The target is the ribonuclease P protein component: MRYRPLRHNSEFGRVYARGKAYVDHALVLYVLKTRAKQTRVGLTATKKVGCAVQRNRARRVMKAAIDEHLDYNIGGYNLIFVARAATPRLKSWQVSRAVARLFRAAGLPDKALRPDAPPPASRPPRRPSGPAPEDAAP

The starting design is a 76-residue minibinder: MNEALYRFLRRRGYSEEEARKLSNPESAEDERELRRLFRQMREARGDPYAEEIVEEKIYHYLMFLRERSDGDFEIF

Predicted structure:
């Protein structure tokens, strides 16, 4: 991983308060654009997710998905990925799809979409599942 | 303690303990960020989608404050 970790608690607070949140069933992504040259990343799982084992699994499946999609050359962001209650029960490919959706919504470069990206080994067939426009506010 | 913020939190359904913690920030930085969050909530009023987003932000900030003191926060 070439991006730098978020290391200080105040960095997390600033991202939550000042960053833009993108919400998916599988996880939440906070994005704060910065003037730093390097992107910093945090992963969190609150007690709302479950016990320590479940929180650890949630972080592991998110980390794998982030490593698949986050280009290490991206710079100038502080990112926080927050697990939700569903995260530890989802399969890695489901979390990977959620990260892809969140990157698209946030306008982040997705290295899995580059022409030289390795083909996925055993994932379900892709379909053009751009979300149906059911996100109209009720 | 910021009384206006406390009353706002109680009206939004936060418990007395939660409202006291959020309205008595431990640092000037926390106070600034909480005021920013509640400004965002007021600006989101009347837009259910925007309100949901800001409520998630406030919830995560509250959990960040609690976990910071408990040391249960993981960083990669």
């Amino acid at each position: 991983m070439r991006y730098r970790p978020l290391r200080h608690n105040s960095e997390f607070g600033r991202v939550y308060a000042r960053g833009k949140a993108y919400v998916d069933h599988a996880l939440v992504l906070y994005v704060l654009k910065t003037r730093a040259k390097q992107t910093r990343v945090g992963l969190t799982a609150t007690k709302k997710v479950g016990c320590a084992v479940q929180r650890n699994r949630a972080r592991r499946v998110m980390k794998a998905a982030i490593d698949e999609h986050l280009d290490y050359n991206i710079g100038g962001y502080n990112l926080i990925f927050v697990a939700r209650a569903a995260t530890p029960r989802l399969k890695s490919w489901q979390v990977s799809r959620a990260v892809a959706r969140l990157f698209r919504a946030a306008g982040l470069p997705d290295k899995a979409l580059r022409p030289d990206a390795p083909p996925p080994a055993s994932r379900p067939p892709r379909r053009p599942s751009g979300p149906a426009p059911e996100d109209a506010a009720p | 303690m910021n009384e206006a913020l406390y009353r706002f939190l109680r009206r939004r359904g936060y418990s007395e303990e939660e409202a006291r913690k959020l309205s008595n920030p431990e640092s000037a930085e926390d106070e600034r960020e909480l005021r920013r969050l509640f400004r965002q909530m007021r600006e989101a009023r009347g837009d259910p989608y925007a309100e949901e987003i800001v409520e998630e932000k406030i919830y995560h900030y509250l959990m960040f404050l609690r976990e910071r003191s408990d040391g249960d926060f993981e960083i990669f």

Every structure and outcome here is a computer prediction, unconfirmed by experiment.

Does tyrosine in place of the binder's Leu37 strengthen binding? No, predicted binding gets weaker. Leu37, on helix 3, rests against the target's Ala17, whereas the variant cannot be reliably placed on the target. The larger ring may not fit there, and leucine stays.

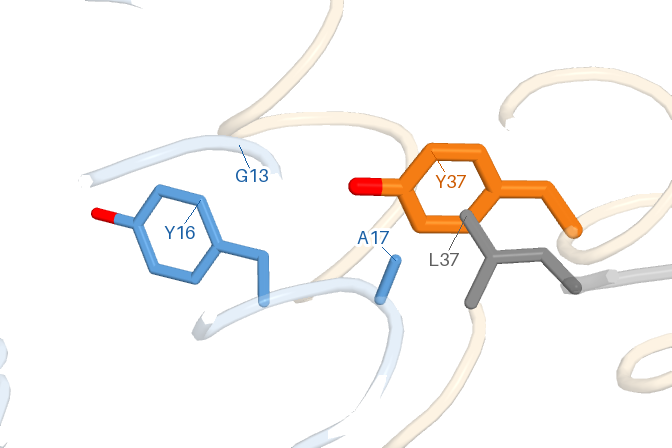
Tyrosine (orange) in place of Leu37 (gray), with the target's Gly13, Tyr16 and Ala17 (blue). Here and below, any dashes link polar atoms that lie close in one sampled model; the discussion ignores those that don't recur across predictions.

Is complex formation favoured or disfavoured by tryptophan in place of the binder's Glu33? It is predicted to be disfavoured. This helix 3 glutamate lies against the target's Ala17 and Arg18, forming a salt bridge with the latter. The variant has no dependable bound structure, perhaps because tryptophan is too bulky, and is dropped.

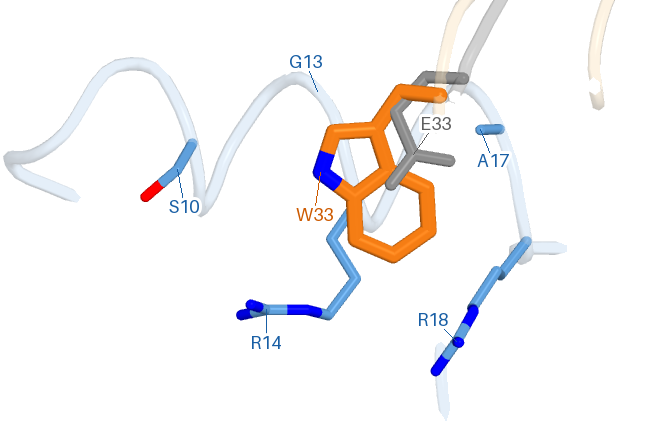
Tryptophan in place of Glu33, with the target's Arg14, Ala17 and Arg18.

How does the variant with leucine in place of Phe73 bind compared with its parent, the best design so far? It is predicted to bind more tightly. In the binder's C-terminal loop, Phe73 touches the target's Phe12 and Thr44. Leucine keeps Phe12 and exchanges Thr44 for the target's Asn9, while the binder's Glu74 stops packing against the target's Arg59. A smaller nonpolar side chain may settle more easily here. This variant becomes the parent.

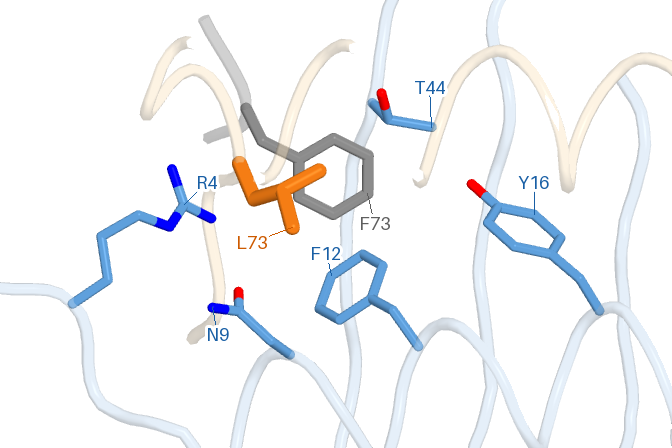
Leucine in place of Phe73, with the target's Asn9, Phe12 and Thr44.

With glutamine in place of Ile53 and methionine in place of Glu74, is the binder stronger, weaker or unchanged? It is predicted to be far weaker. Ile53, on helix 4, grazes the target's Ala21 and Val23, and the loop's Glu74 forms a salt bridge with the target's Arg59. The variant's placement is uncertain. Losing the charge pair or adding polarity beside nonpolar residues could each hurt, and neither mutation is kept.

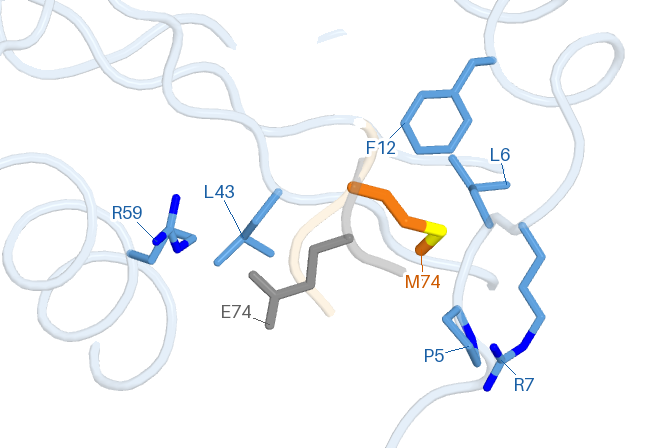
Methionine in place of Glu74, with the target's Leu6, Arg7 and Arg59.

Does leucine in place of the binder's Met63 strengthen binding? No, modelled binding gets much weaker. Met63, on helix 4, leans on the target's Thr46, and no convincing complex emerges with leucine. Both are nonpolar, so methionine's flexible, unbranched shape may be what matters. Methionine stays.

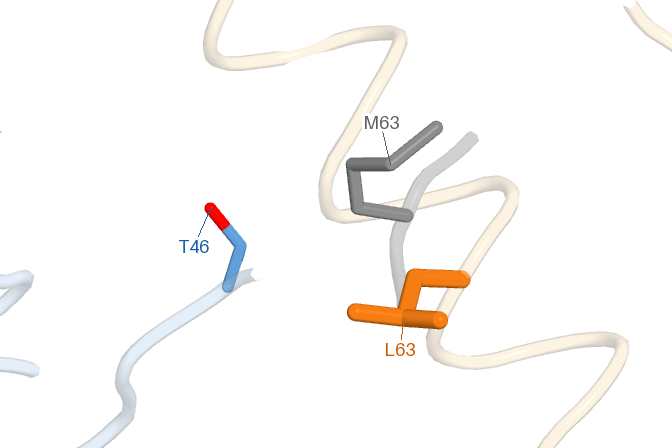
Leucine in place of Met63, with the target's Thr46.

Is complex formation favoured or disfavoured by serines in place of the binder's Glu56 and Phe64? Disfavoured, according to the prediction. Both sit on helix 4, where Glu56 brushes the target's Val28, Tyr30 and Arg84, and Phe64 covers the target's Asn9, Phe12, Gly13 and Tyr16. The variant has no reliable binding position and is discarded. Lost nonpolar bulk at position 64 is a plausible cause, but the two effects cannot be separated.

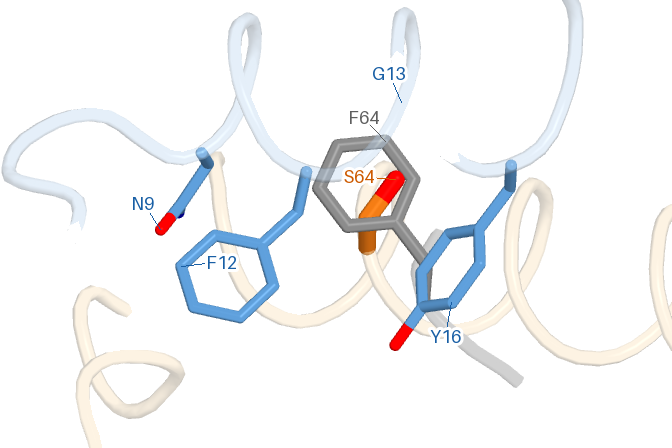
Serine in place of Phe64, with the target's Asn9, Phe12, Gly13 and Tyr16.

How does the variant with arginine in place of Glu67 bind compared with the parent? It is expected to bind far more weakly. Glu67, on helix 4, only skims the target's Ala45 and Thr46, and the variant's contacts are uncertain, so they explain little. Reversing the charge may be costly against a target so rich in arginine and lysine. Glutamate stays.

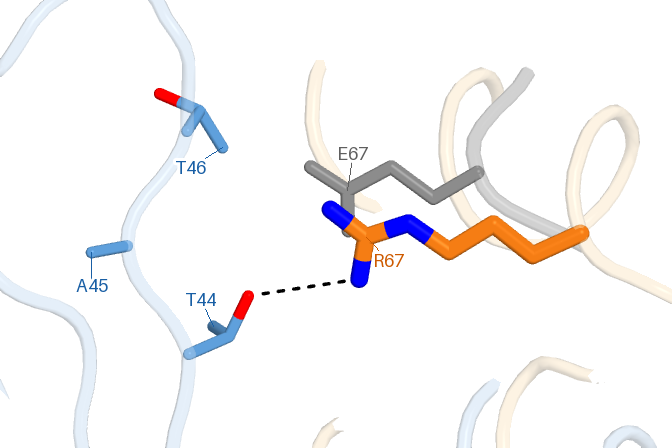
Arginine in place of Glu67, with the target's Thr44, Ala45 and Thr46.

Does tyrosine in place of Arg66 make the binder stronger, weaker or no different? Weaker, as modelled. Neither side chain at this helix 4 position holds a lasting contact with the target, although the binder's Tyr61 gains one with the target's Tyr16. The contacts do not explain the decline, and the parent stands.

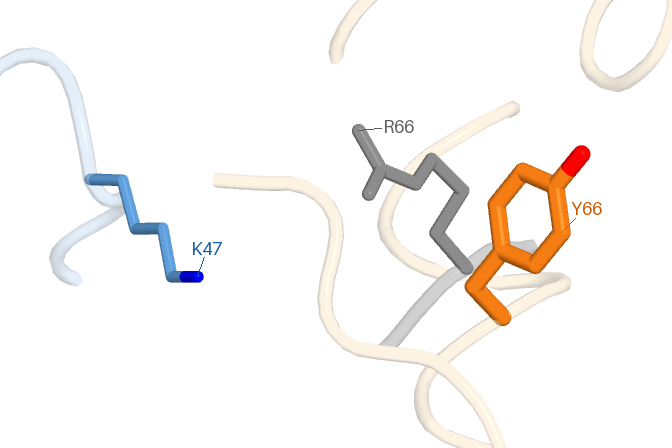
Tyrosine in place of Arg66, with the target's Lys47.

Do glutamine in place of Glu56 and lysine in place of Arg68 strengthen the binder's hold? No, predicted binding stays about the same. On helix 4, glutamine keeps glutamate's light contacts with the target's Val28, Tyr30 and Arg84 and also brushes Val23. Lysine, like arginine, meets the target's Asn9. The interface changes little, and neither mutation is carried forward.

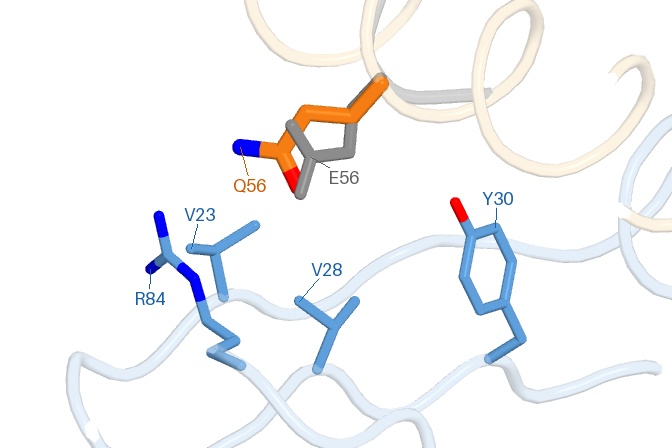
Glutamine in place of Glu56, with the target's Val23, Val28, Tyr30 and Arg84.

Is complex formation favoured or disfavoured by asparagine in place of the binder's Glu33? It is strongly favoured in the prediction. Asparagine still touches the target's Ala17 but gives up Arg18, salt bridge included. Elsewhere, the binder's Phe76 gains a backbone hydrogen bond to the target's Tyr3, and the binder's Tyr61 leaves Ala17. The salt bridge is apparently dispensable, and a short, neutral side chain may let the binder seat better. This variant becomes the parent.

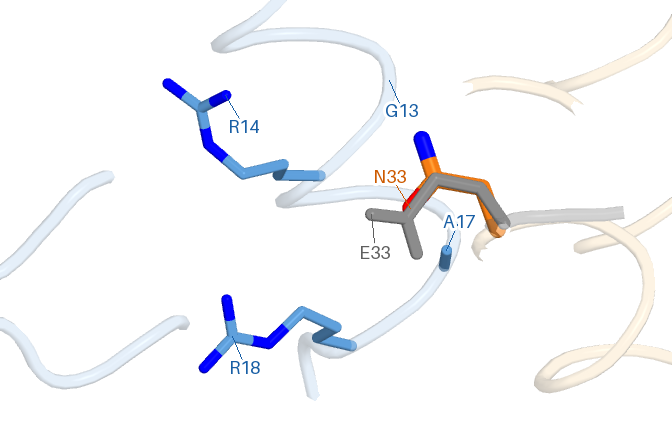
Asparagine in place of Glu33, with the target's Arg14, Ala17 and Arg18.

How does the variant with serine in place of Glu52 and isoleucine in place of Glu56 bind compared with the parent? It is computed to bind more tightly. On helix 4, position 52 makes no consistent target contact before or after. Isoleucine packs against the target's Val23, where glutamate only grazes the target's Val28, Tyr30 and Arg84. The new hydrophobic contact may help, though neither mutation is tested alone. Both are carried forward.

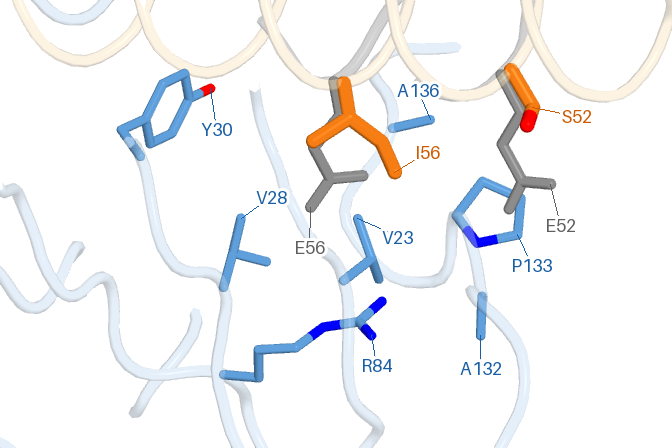
Isoleucine in place of Glu56 and serine in place of Glu52, with target residues including Val23, Val28, Tyr30 and Arg84.

With leucine in place of Phe64, is the binder stronger, weaker or unchanged? It is predicted to be essentially unchanged. Leucine keeps the target's Asn9, Phe12 and Tyr16 but loses Gly13, and the binder shifts. Its Tyr61 reaches Tyr16 and its Arg68 hydrogen-bonds to Asn9, while its Glu29 leaves the target's Ser10 and its Phe76 loses the hydrogen bond to Tyr3 and the packing against Arg59 on the target. Gains and losses may balance, and phenylalanine stays.

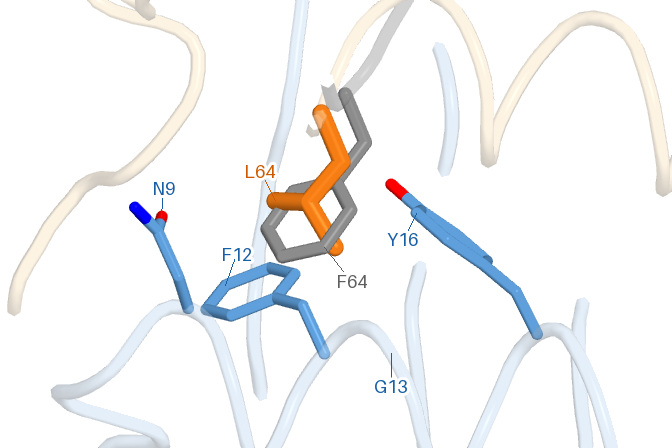
Leucine in place of Phe64, with the target's Asn9, Phe12, Gly13 and Tyr16.

Does glutamate in place of the binder's Asp72 strengthen binding? No, computed binding stays about the same. The loop's aspartate forms a salt bridge with the target's Lys47, whereas glutamate finds no steady partner. The binder's Glu29 also leaves the target's Ser10. These contacts seem to contribute little, and the parent is retained.

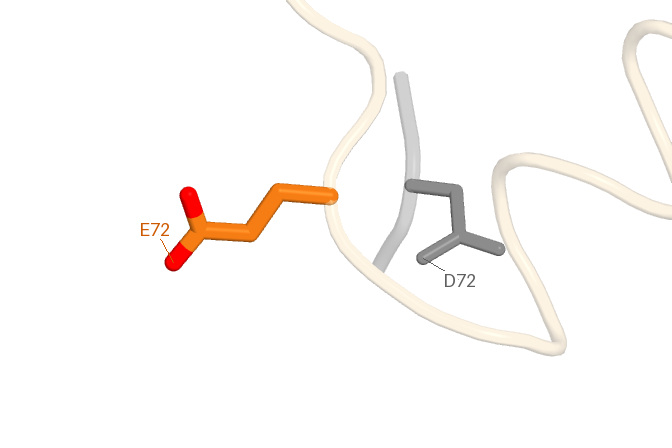
Glutamate in place of Asp72, with the parent laid onto the new pose and no target residue near enough to draw.

Is complex formation favoured or disfavoured by lysine in place of the binder's Arg68 on its own? Neither, as it is predicted to be about the same. Both side chains rest on the target's Asn9, and the binder's Tyr61 picks up the target's Tyr16. Either long, positive residue appears to serve, and arginine stays.

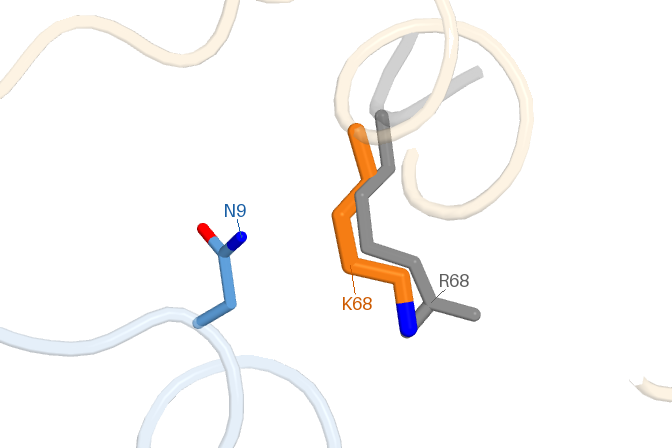
Lysine in place of Arg68, with the target's Asn9.

How does the variant with arginine in place of Lys57 and leucine in place of Phe76 bind compared with the parent? It is predicted to bind more weakly. On helix 4, arginine keeps lysine's packing against the target's Ala21 and Tyr30 and its hydrogen bond to the Gly19 backbone, adding bonds to the target's backbone at Tyr16 and Ala17. At the binder's tip, Phe76 has a backbone hydrogen bond to the target's Tyr3 and lies against Leu43 and Arg59, but leucine only skims the target's Tyr3, Val41 and Leu43.

Elsewhere, the binder's Asn33, Tyr61 and Leu73 gain contacts with the target's Gly13, Tyr16 and Phe12 respectively, while the binder's Ile75 loses the target's Arg7. A looser tail may outweigh the gains, though neither mutation is isolated. Both are dropped.

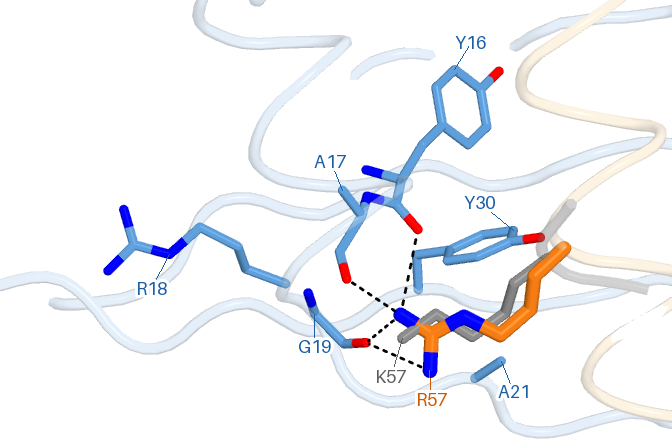
Arginine in place of Lys57, with the target's Tyr16, Ala17, Gly19, Ala21 and Tyr30.

Does lysine in place of Arg12 make the binder stronger, weaker or no different? No real difference is predicted. This helix 1 position makes no lasting target contact with either residue, and the charge is conserved. The parent stands.

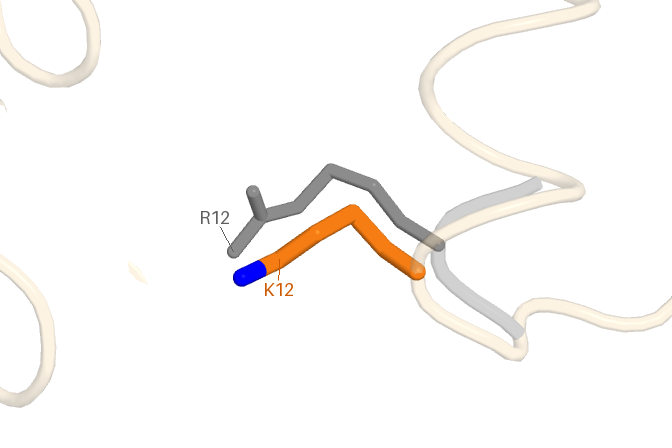
Lysine in place of Arg12, with no target residue near enough to draw.

The best design carries Asn33, Ser52, Ile56 and Leu73, and is predicted to bind far better than the start, with a confidently modelled interface: MNEALYRFLRRRGYSEEEARKLSNPESAEDERNLRRLFRQMREARGDPYAESIVEIKIYHYLMFLRERSDGDLEIF

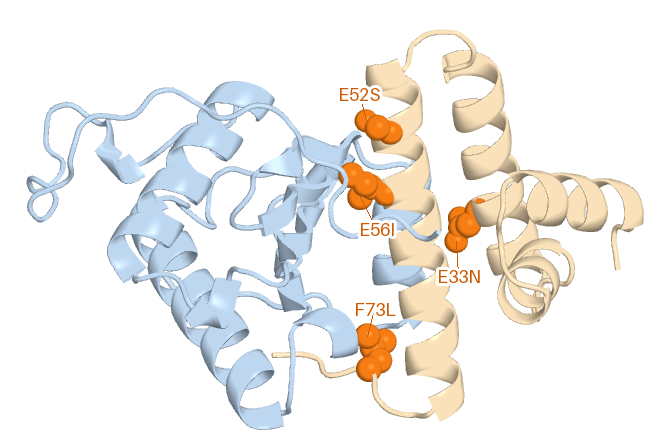
The final complex, with the target pale blue, the binder pale orange and the side chains that differ from the start as orange spheres.

The predictions favour a binder that lays helix 4 across the target's nonpolar and aromatic residues. The binder's Ile53 and Ile56 meet the target's Val23, its Lys57 and His60 meet the target's Tyr30, and its Met63 meets the target's Thr46. Position 64 suits a sizeable hydrophobic residue, phenylalanine or leucine, and position 68 takes arginine or lysine. On helix 3, asparagine at 33 and leucine at 37 are favoured beside the target's Ala17. The tail does best with leucine at 73, glutamate at 74 facing the target's Arg59, and phenylalanine at 76, although the evidence for positions 53, 56, 57, 74 and 76 comes from paired mutations, and His60 is never varied.

The predictions argue against large aromatic residues at binder positions 33, 37 and 66, leucine at 63 and arginine at 67. They also suggest that a salt bridge need not be preserved for its own sake, since the binder gives one up at position 72 with little effect and at position 33 with a large gain in predicted binding.